User: The target is large ribosomal subunit protein bL27 from Candidatus Roizmanbacteria: MAHTKSQKAAKGNKDSQSKRLGIKLYGGETARAGNVIVRQRGMTFKSGVGTYLSKDYTLHAEVDGEVQYITKRGRKYVTVSTPK

The starting binder is an antibody Fv: VH: EVQLQESGPSLVKPSQTLSLTCSVTGDSVDNDMWSWIRKFPGNKLEYMGYIFFGEFLAYHPSLKSRISITRDTSKNQHYLQLSSVTTEDTATYYCANGPLLYWGEGTLVTVSA VL: DIVLTQSPATLSVTPGDSVSLSCRASQSVGSKLHWYQQKSHESPRLLIKYATTLESGIPSRFSGSGSGTDFTLSINSVETEDFGMYFCQQLKDETFTFGGGTKLEIK

A model of the two together, with the target as the first chain:
């Protein structure tokens, strides 16, 4: 498994390709597996079904599907719903 | 259903700060996206910026030095402040929920000496 | 900046005509394009989301097509309530830029 923060999140042309923090896919948009959904500095949005967090707190789609932003018991999540 | 209502002055003098309030019912200003848009004379629309889930802000680059979008969860309101206004800031100002669905009725703001 | 160019600026038609309104982006926006209608003295109303998806409650005579840089809003058999302004909006980047609009007016 990866041992450093830069090995997974910083590979390639980080300096020339750095992305601003923010929402990259909004609710109702279609995602493909691996797509960045949210770039965040902390866990403002937690990983829900169909998503995963990287070490830098970026949320990615784990599967193809539709992005949803939900609040559950005061906690904010991003989910990706697979097609039926 | 989400409902939005803009309020604030209809006349502002040049160099002053324009301050508008959007009152929201039917959802929390800490959830979803809350936006400000303006329509200039001549039917041109400009997306000014948003606050998303109370955390993420985005501003139109041409306004970035003059614009502030904030919210007050206890009043369930979000606010637009635009500093150093000129007559070119005369427009109808709308607040909106999401990039898509619900717009307020809009409020005309005239900037005039 | 992503610039959206709408054409024509004004389109004069008789009710019953079918029309197409164009929106062209200066760079690809994929499918991240919305269409709005604004009638006199009203707030804008969403018609089409993500280039092709008809918003709930919008008449089926409206349809959207295109992807990338070239997008079309089509109205089959224009009705008298359809006259007004039409705007496209890109959602590719966070500037969410609008096009300059097309005025649909009675001939």
């Amino acid at each position: 498994m990866a041992h450093t923060k830069s090995q997974k999140a910083a590979k390639g042309n980080k300096d020339s390709q750095s992305k601003r923090l923010g929402i990259k896919l909004y609710g109702g948009e279609t995602a493909r597996a691996g797509n960045v959904i949210v770039r965040q500095r902390g866990m403002t949005f937690k990983s829900g079904v169909g998503t995963y967090l990287s070490k830098d707190y970026t949320l990615h789609a784990e599967v193809d599907g539709e992005v949803q932003y939900i609040t559950k018991r005061g906690r904010k999540y991003v989910t990706v719903s697979t097609p039926k | 259903e989400v409902q939005l209502q803009e309020s604030g002055p209809s006349l502002v003098k040049p160099s002053q700060t324009l301050s508008l309030t959007c009152s929201v019912t039917g959802d929390s200003v800490d959830n979803d996206m809350w936006s400000w848009i303006r329509k200039f004379p001549g039917n041109k629309l400009e997306y000014m910026g948003y606050i998303f889930f109370g955390e993420f802000l985005a501003y139109h680059p041409s306004l970035k030095s003059r614009i502030s979008i904030t919210r007050d969860t206890s009043k369930n309101q979000h606010y637009l402040q635009l500093s150093s206004v000129t007559t070119e800031d005369t427009a109808t100002y709308y607040c909106a929920n999401g990039p898509l669905l619900y717009w307020g009725e809009g409020t005309l703001v005239t900037v005039s000496a | 900046d992503i610039v959206l160019t709408q054409s024509p600026a004004t389109l004069s038609v008789t009710p019953g005509d079918s029309v197409s309104l164009s929106c062209r982006a200066s760079q690809s926006v994929g499918s991240k394009l919305h269409w709005y209608q604004q009638k006199s003295h009203e707030s804008p109303r969403l018609l089409i989301k993500y280039a092709t998806t008809l918003e709930s409650g919008i008449p089926s005579r409206f349809s959207g097509s295109g992807s990338g840089t070239d997008f079309t809003l089509s109205i089959n058999s224009v009705e008298t309530e359809d006259f007004g302004m039409y705007f496209c909006q890109q959602l590719k980047d966070e500037t969410f830029t609008f096009g300059g609009g097309t005025k649909l007016e009675i001939k």

Where does it sit?

Advisor: All structures and binding effects here are computed, not measured. HC and LC mark the heavy and light chains, each numbered sequentially.

The site combines loops and strands. In CDR-H2, HC F52, F53 and F56 cover a largely hydrophobic target patch around I23, V38, F45 and Y69. HC M33, HC Y50 and LC F96 surround target Y26. HC N31 hydrogen-bonds to target T71, while LC K32 and LC E94 form salt bridges with target E29 and R20.

User: With LC L33→F, would the binder lose its grip?

Advisor: No, its predicted grip stays about the same. Neither side chain at this CDR-L1 position makes steady contact with the target. The starting Fv remains the working design.

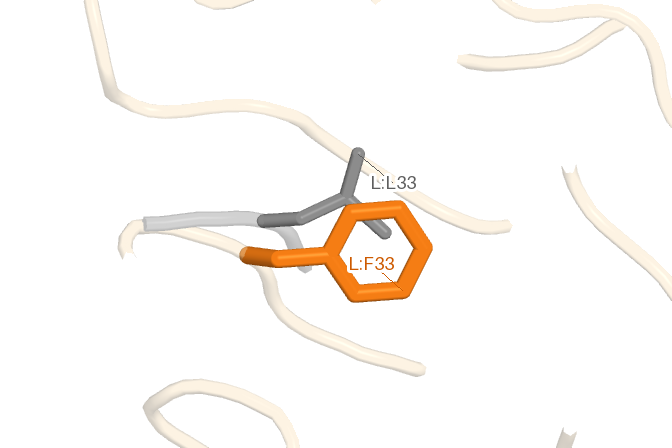
LC L33→F has no target residue close enough to draw; close-ups show old side chains gray, new ones orange and target residues blue. The close-ups each come from a single predicted structure, whose polar contacts are dashed; some don't hold up in repeat predictions, and the text doesn't count them.

User: Which way does affinity move with HC E55→W and LC E94→M?

Advisor: Downward, in the prediction. HC E55 rests against target T44, and LC E94 pairs with target R20. The variant cannot be placed reliably, so its contacts are unknown. Tryptophan's bulk or the lost charges could be responsible.

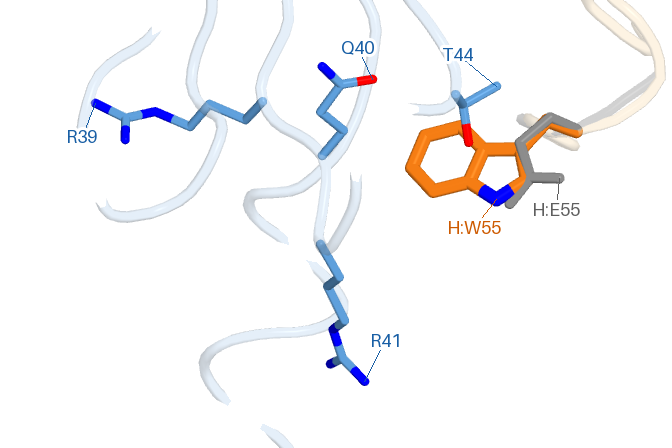
HC E55→W with target R39, Q40, R41 and T44.

User: Could HC D30→S and HC N31→R boost binding?

Advisor: No, they are expected to reduce it, and the pose is uncertain. In CDR-H1, HC D30 only grazes target K76, while HC N31 hydrogen-bonds to target T71. Removing an acid and adding arginine may suit this lysine-bearing region poorly.

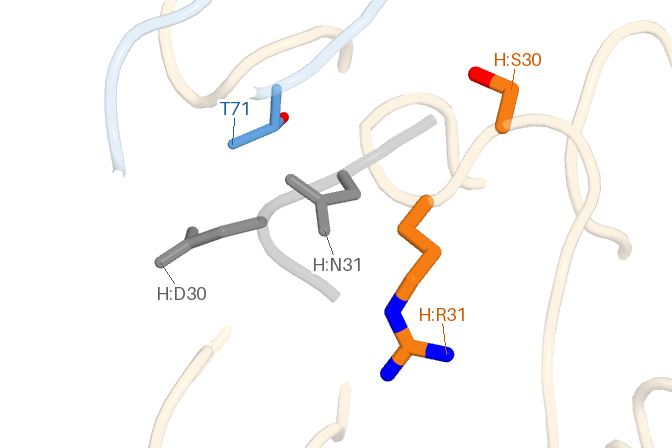
HC D30→S and HC N31→R, overlaid on the earlier pose, with target T71.

User: True or false: HC Y50→F with LC Y50→P makes a weaker binder.

Advisor: False; predicted binding barely shifts, though the pose differs. Phenylalanine keeps the ring against target Y26 but lacks the hydroxyl for the hydrogen bond. In CDR-L2, proline touches target T30, whereas tyrosine lies against E29. The working design stands.

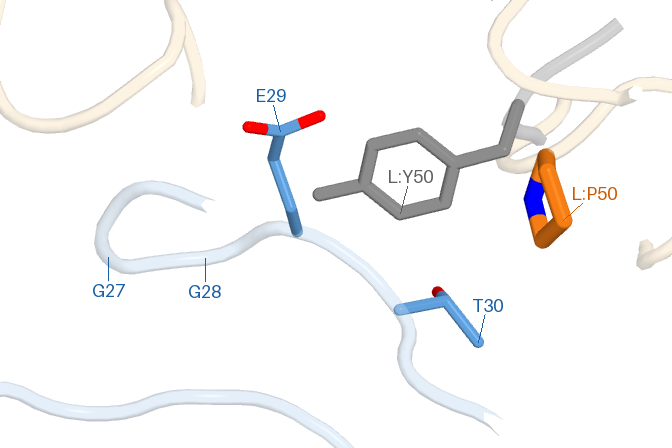
LC Y50→P with target G27, G28, E29 and T30.

User: Is HC F52→I with LC E94→R an upgrade?

Advisor: No, it is a predicted downgrade, with no dependable pose. HC F52 spans target I23, F45 and Y69, which the smaller isoleucine may cover less well. Arginine also puts a like charge where glutamate pairs with target R20. Either could hurt.

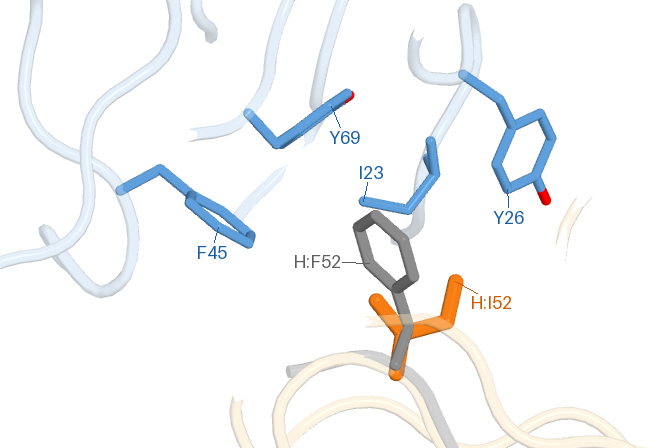
HC F52→I, overlaid on the earlier pose, with target I23, Y26, F45 and Y69.

User: Do HC F53→L and LC F96→Y enhance binding?

Advisor: No, they reduce computed binding and leave the placement unclear. HC F53 lies against target F45, Y69 and K76, with a backbone hydrogen bond to K76. Leucine lacks its flat aromatic face, while tyrosine adds a hydroxyl, possibly hard to bury, where LC F96 meets target Y26.

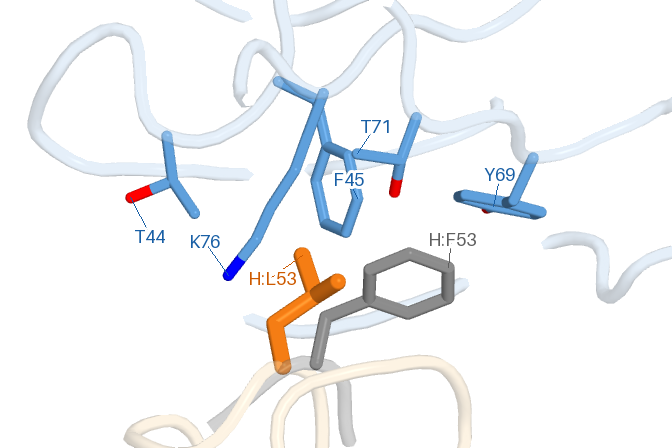
HC F53→L, overlaid on the earlier pose, with target T44, F45, Y69, T71 and K76.

User: Would HC Y50→L with LC K32→W loosen the grip?

Advisor: Yes, the modelled grip loosens, and no clear pose emerges. Leucine removes the ring and hydroxyl that engage target Y26. Tryptophan cannot reproduce the lysine's salt bridge with target E29, and may also lose its hydrogen bond to the target K24 backbone.

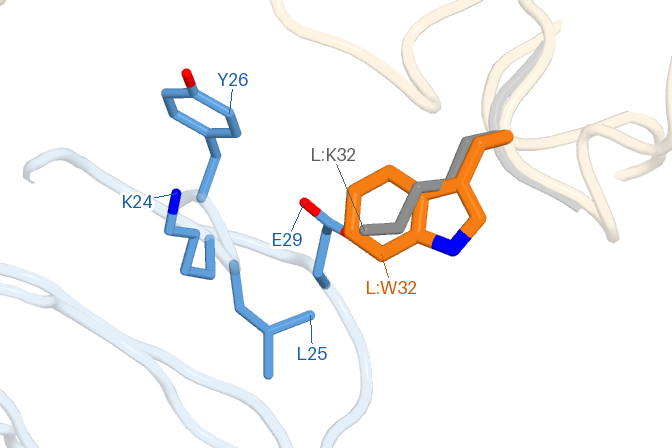
LC K32→W, overlaid on the earlier pose, with target K24, L25, Y26 and E29.

User: Where does affinity go with HC P99→V and LC E55→M?

Advisor: Upward, by prediction, making this the working design. Neither original residue steadily touches the target. The pose shifts, and valine in CDR-H3 brushes target Y26 and G27, while methionine in CDR-L2 stays out of contact. Replacing proline may let the loop settle differently, but neither replacement is isolated.

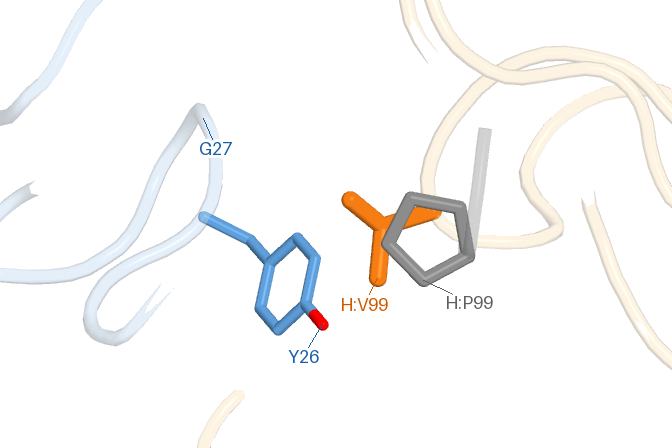
HC P99→V with target Y26 and G27, the old binder overlaid on the new pose.

User: Could HC Y50→E and HC V99→L strengthen binding?

Advisor: No, predicted binding falls sharply, and the pose is unresolved. Both positions border target Y26. Glutamate puts a charge in place of an aromatic partner, and leucine may crowd the spot where valine just reaches.

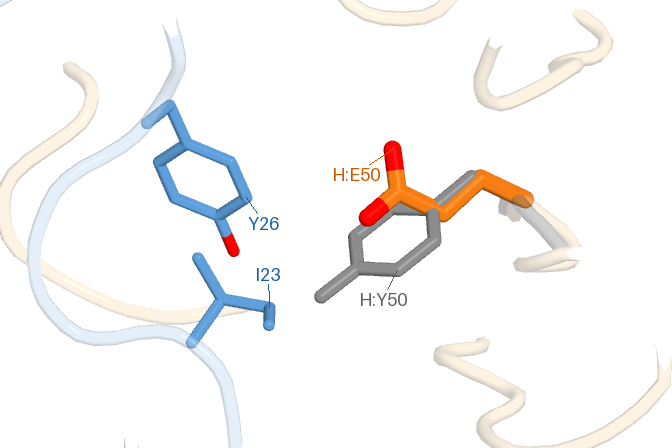
HC Y50→E, overlaid on the earlier pose, with target I23 and Y26.

User: True or false: HC Y50→E with LC F96→W weakens binding.

Advisor: True, it is predicted to be weaker, again without a trustworthy pose. Two rings that contact target Y26 change, one to an acid and one to a larger ring. The results so far suggest HC 50 prefers an aromatic residue, though it never changes alone.

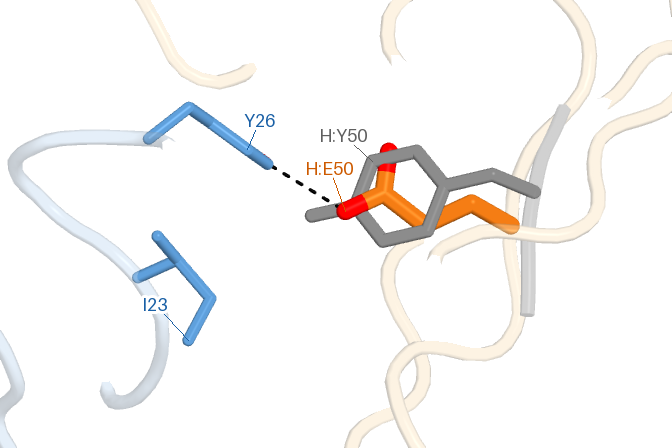
HC Y50→E with target I23 and Y26.

User: Is HC E55→M with LC E94→T an upgrade on the working design?

Advisor: No, it is a predicted sideways move and is not kept. Methionine still touches target T44 but loses the backbone hydrogen bond HC E55 now makes with target K11. LC E94 now hydrogen-bonds to target N13, whereas threonine only skims target Y26.

As the pose shifts, LC K49 gains a salt bridge with target E66, and HC V99 and LC Y50 engage target G27. The hydrogen bonds from HC N31 and HC F53 go, as does HC Y50's packing against target Y26. These trades may cancel.

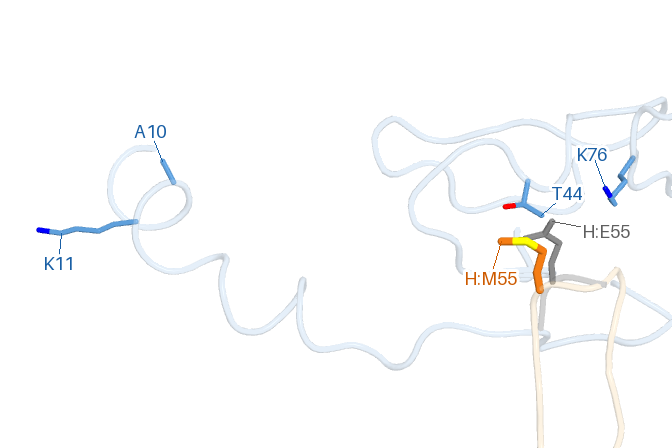
HC E55→M with target A10, K11, T44 and K76.

User: Do HC L101→A and LC T95→S enhance binding?

Advisor: Yes, computed binding improves, and both join the working design. These CDR-H3 and CDR-L3 positions have no steady target contact before or after. The pose shifts: LC Y50 gains a hydrogen bond to the target G27 backbone, while HC N31 and HC F56 let go of target T71 and T44, respectively. The smaller side chains may act indirectly, through loop packing.

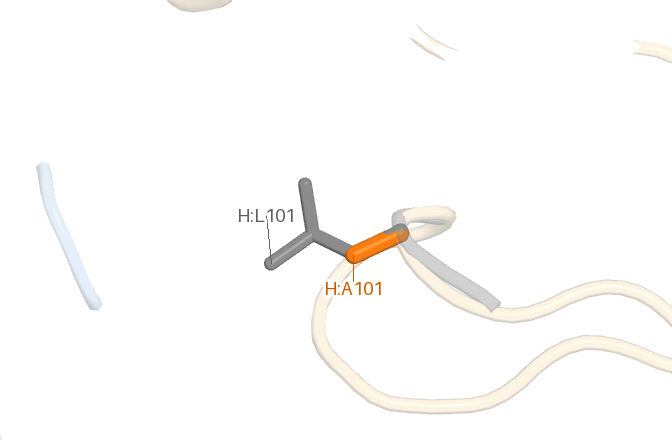
HC L101→A, with no target residue near enough to draw.

User: Would HC L100→F cost any grip?

Advisor: No, the predicted grip tightens, so it is carried forward. Neither side chain steadily contacts the target, yet HC N31 regains its hydrogen bond to target T71 and HC F52 reaches target Y26. This lone replacement earns the credit, perhaps because the ring braces the binding loops.

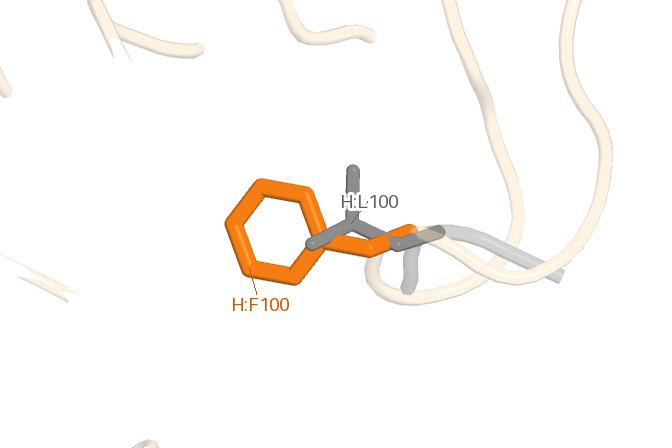
HC L100→F, with no target residue in drawing range.

User: Which way does affinity move with HC V99→G and LC Y50→P?

Advisor: Steeply downward in the prediction, with no reliable placement. HC V99 now presses against target Y26; glycine removes that side chain and adds flexibility. Proline cannot supply the tyrosine's hydrogen bond to target G27 or its broad cover of G28 and E29. It is tolerated in the earlier pairing, so its effect may depend on context.

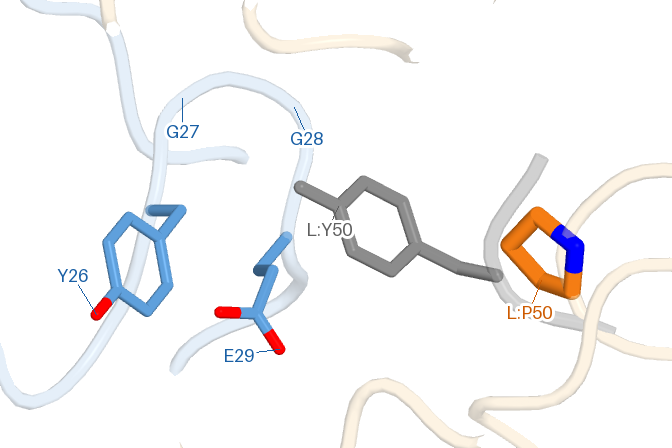
LC Y50→P with target Y26, G27, G28 and E29.

User: Could HC A58→S with LC L33→F boost binding?

Advisor: Yes, a boost is predicted, and this becomes the working design. Neither position, in CDR-H2 or CDR-L1, steadily touches the target before or after, so contacts don't explain it. LC L33→F alone is neutral in the starting Fv, which hints at serine, but the background has changed.

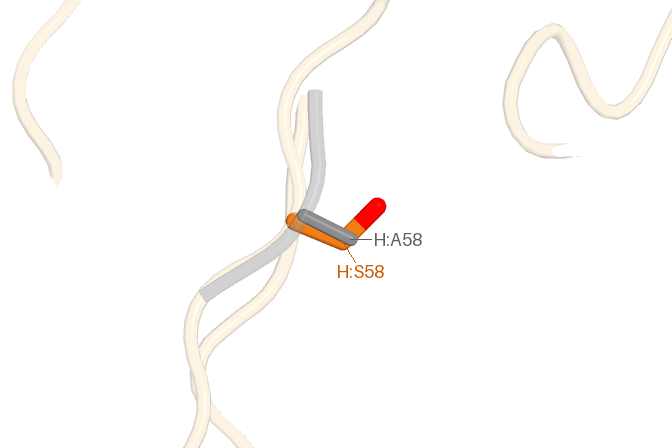
HC A58→S, with no target residue close enough to show.

User: True or false: HC F53→G with LC Y50→H weakens binding.

Advisor: True, predicted binding is far weaker, and the variant is dropped. Glycine makes a backbone hydrogen bond to target K76 but gives up the ring's packing against F45, Y69 and K76. Histidine still covers target G28 and E29 but loses the bond to G27.

In the shifted pose, HC E55 trades a salt bridge with target K76 for a hydrogen bond to T44. LC K32 loses its hydrogen bond to target K24 and its packing against E29. Both sides of the interface suffer, so either replacement may contribute.

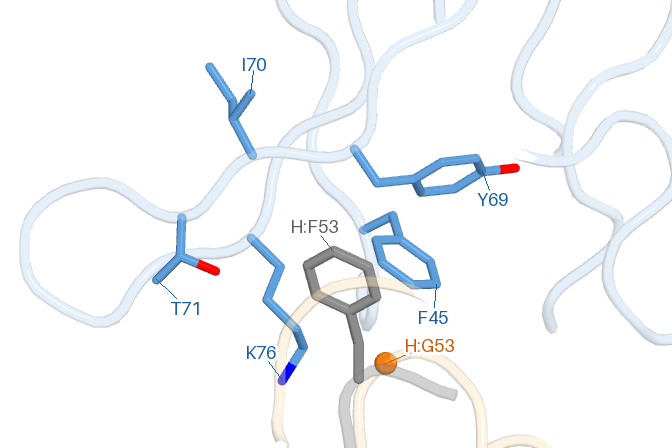
HC F53→G with target F45, Y69, I70, T71 and K76.

User: Which design is best overall?

Advisor: The one carrying HC A58→S, P99→V, L100→F and L101→A, plus LC L33→F, E55→M and T95→S. It is predicted to bind far better than the start, with a confidently modelled interface.

Its sequence is: VH: EVQLQESGPSLVKPSQTLSLTCSVTGDSVDNDMWSWIRKFPGNKLEYMGYIFFGEFLSYHPSLKSRISITRDTSKNQHYLQLSSVTTEDTATYYCANGVFAYWGEGTLVTVSA VL: DIVLTQSPATLSVTPGDSVSLSCRASQSVGSKFHWYQQKSHESPRLLIKYATTLMSGIPSRFSGSGSGTDFTLSINSVETEDFGMYFCQQLKDESFTFGGGTKLEIK

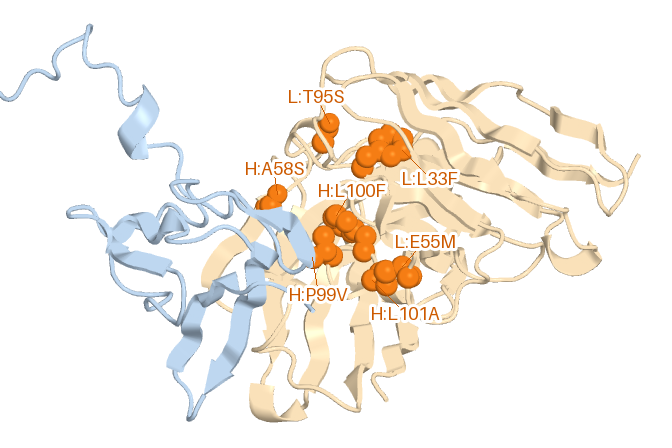
The final complex, with the target pale blue, the binder pale orange and side chains differing from the start as orange spheres.

User: What does this target want from a binder?

Advisor: The predictions favor aromatic rings at HC 52, 53 and 56 over the target's I23, V38, F45 and Y69 patch, though HC F56 is never varied. They also favor enclosing target Y26 with HC M33, an aromatic HC 50, a compact hydrophobic HC V99 and LC F96.

Around these, LC K32 supplies a positive charge for target E29, LC Y50 bonds to the target G27 backbone, and HC N31 offers target T71 a small polar partner. HC E55 pairs with target K76, though both it and LC E94 appear replaceable.

The predictions argue against stripping rings from HC 50, 52 or 53, putting an acid at HC 50, or removing the charge at LC 32, although all that evidence comes from paired replacements. They favor keeping these contacts and adjusting nearby loop positions, especially in CDR-H3, that start without steady target contact.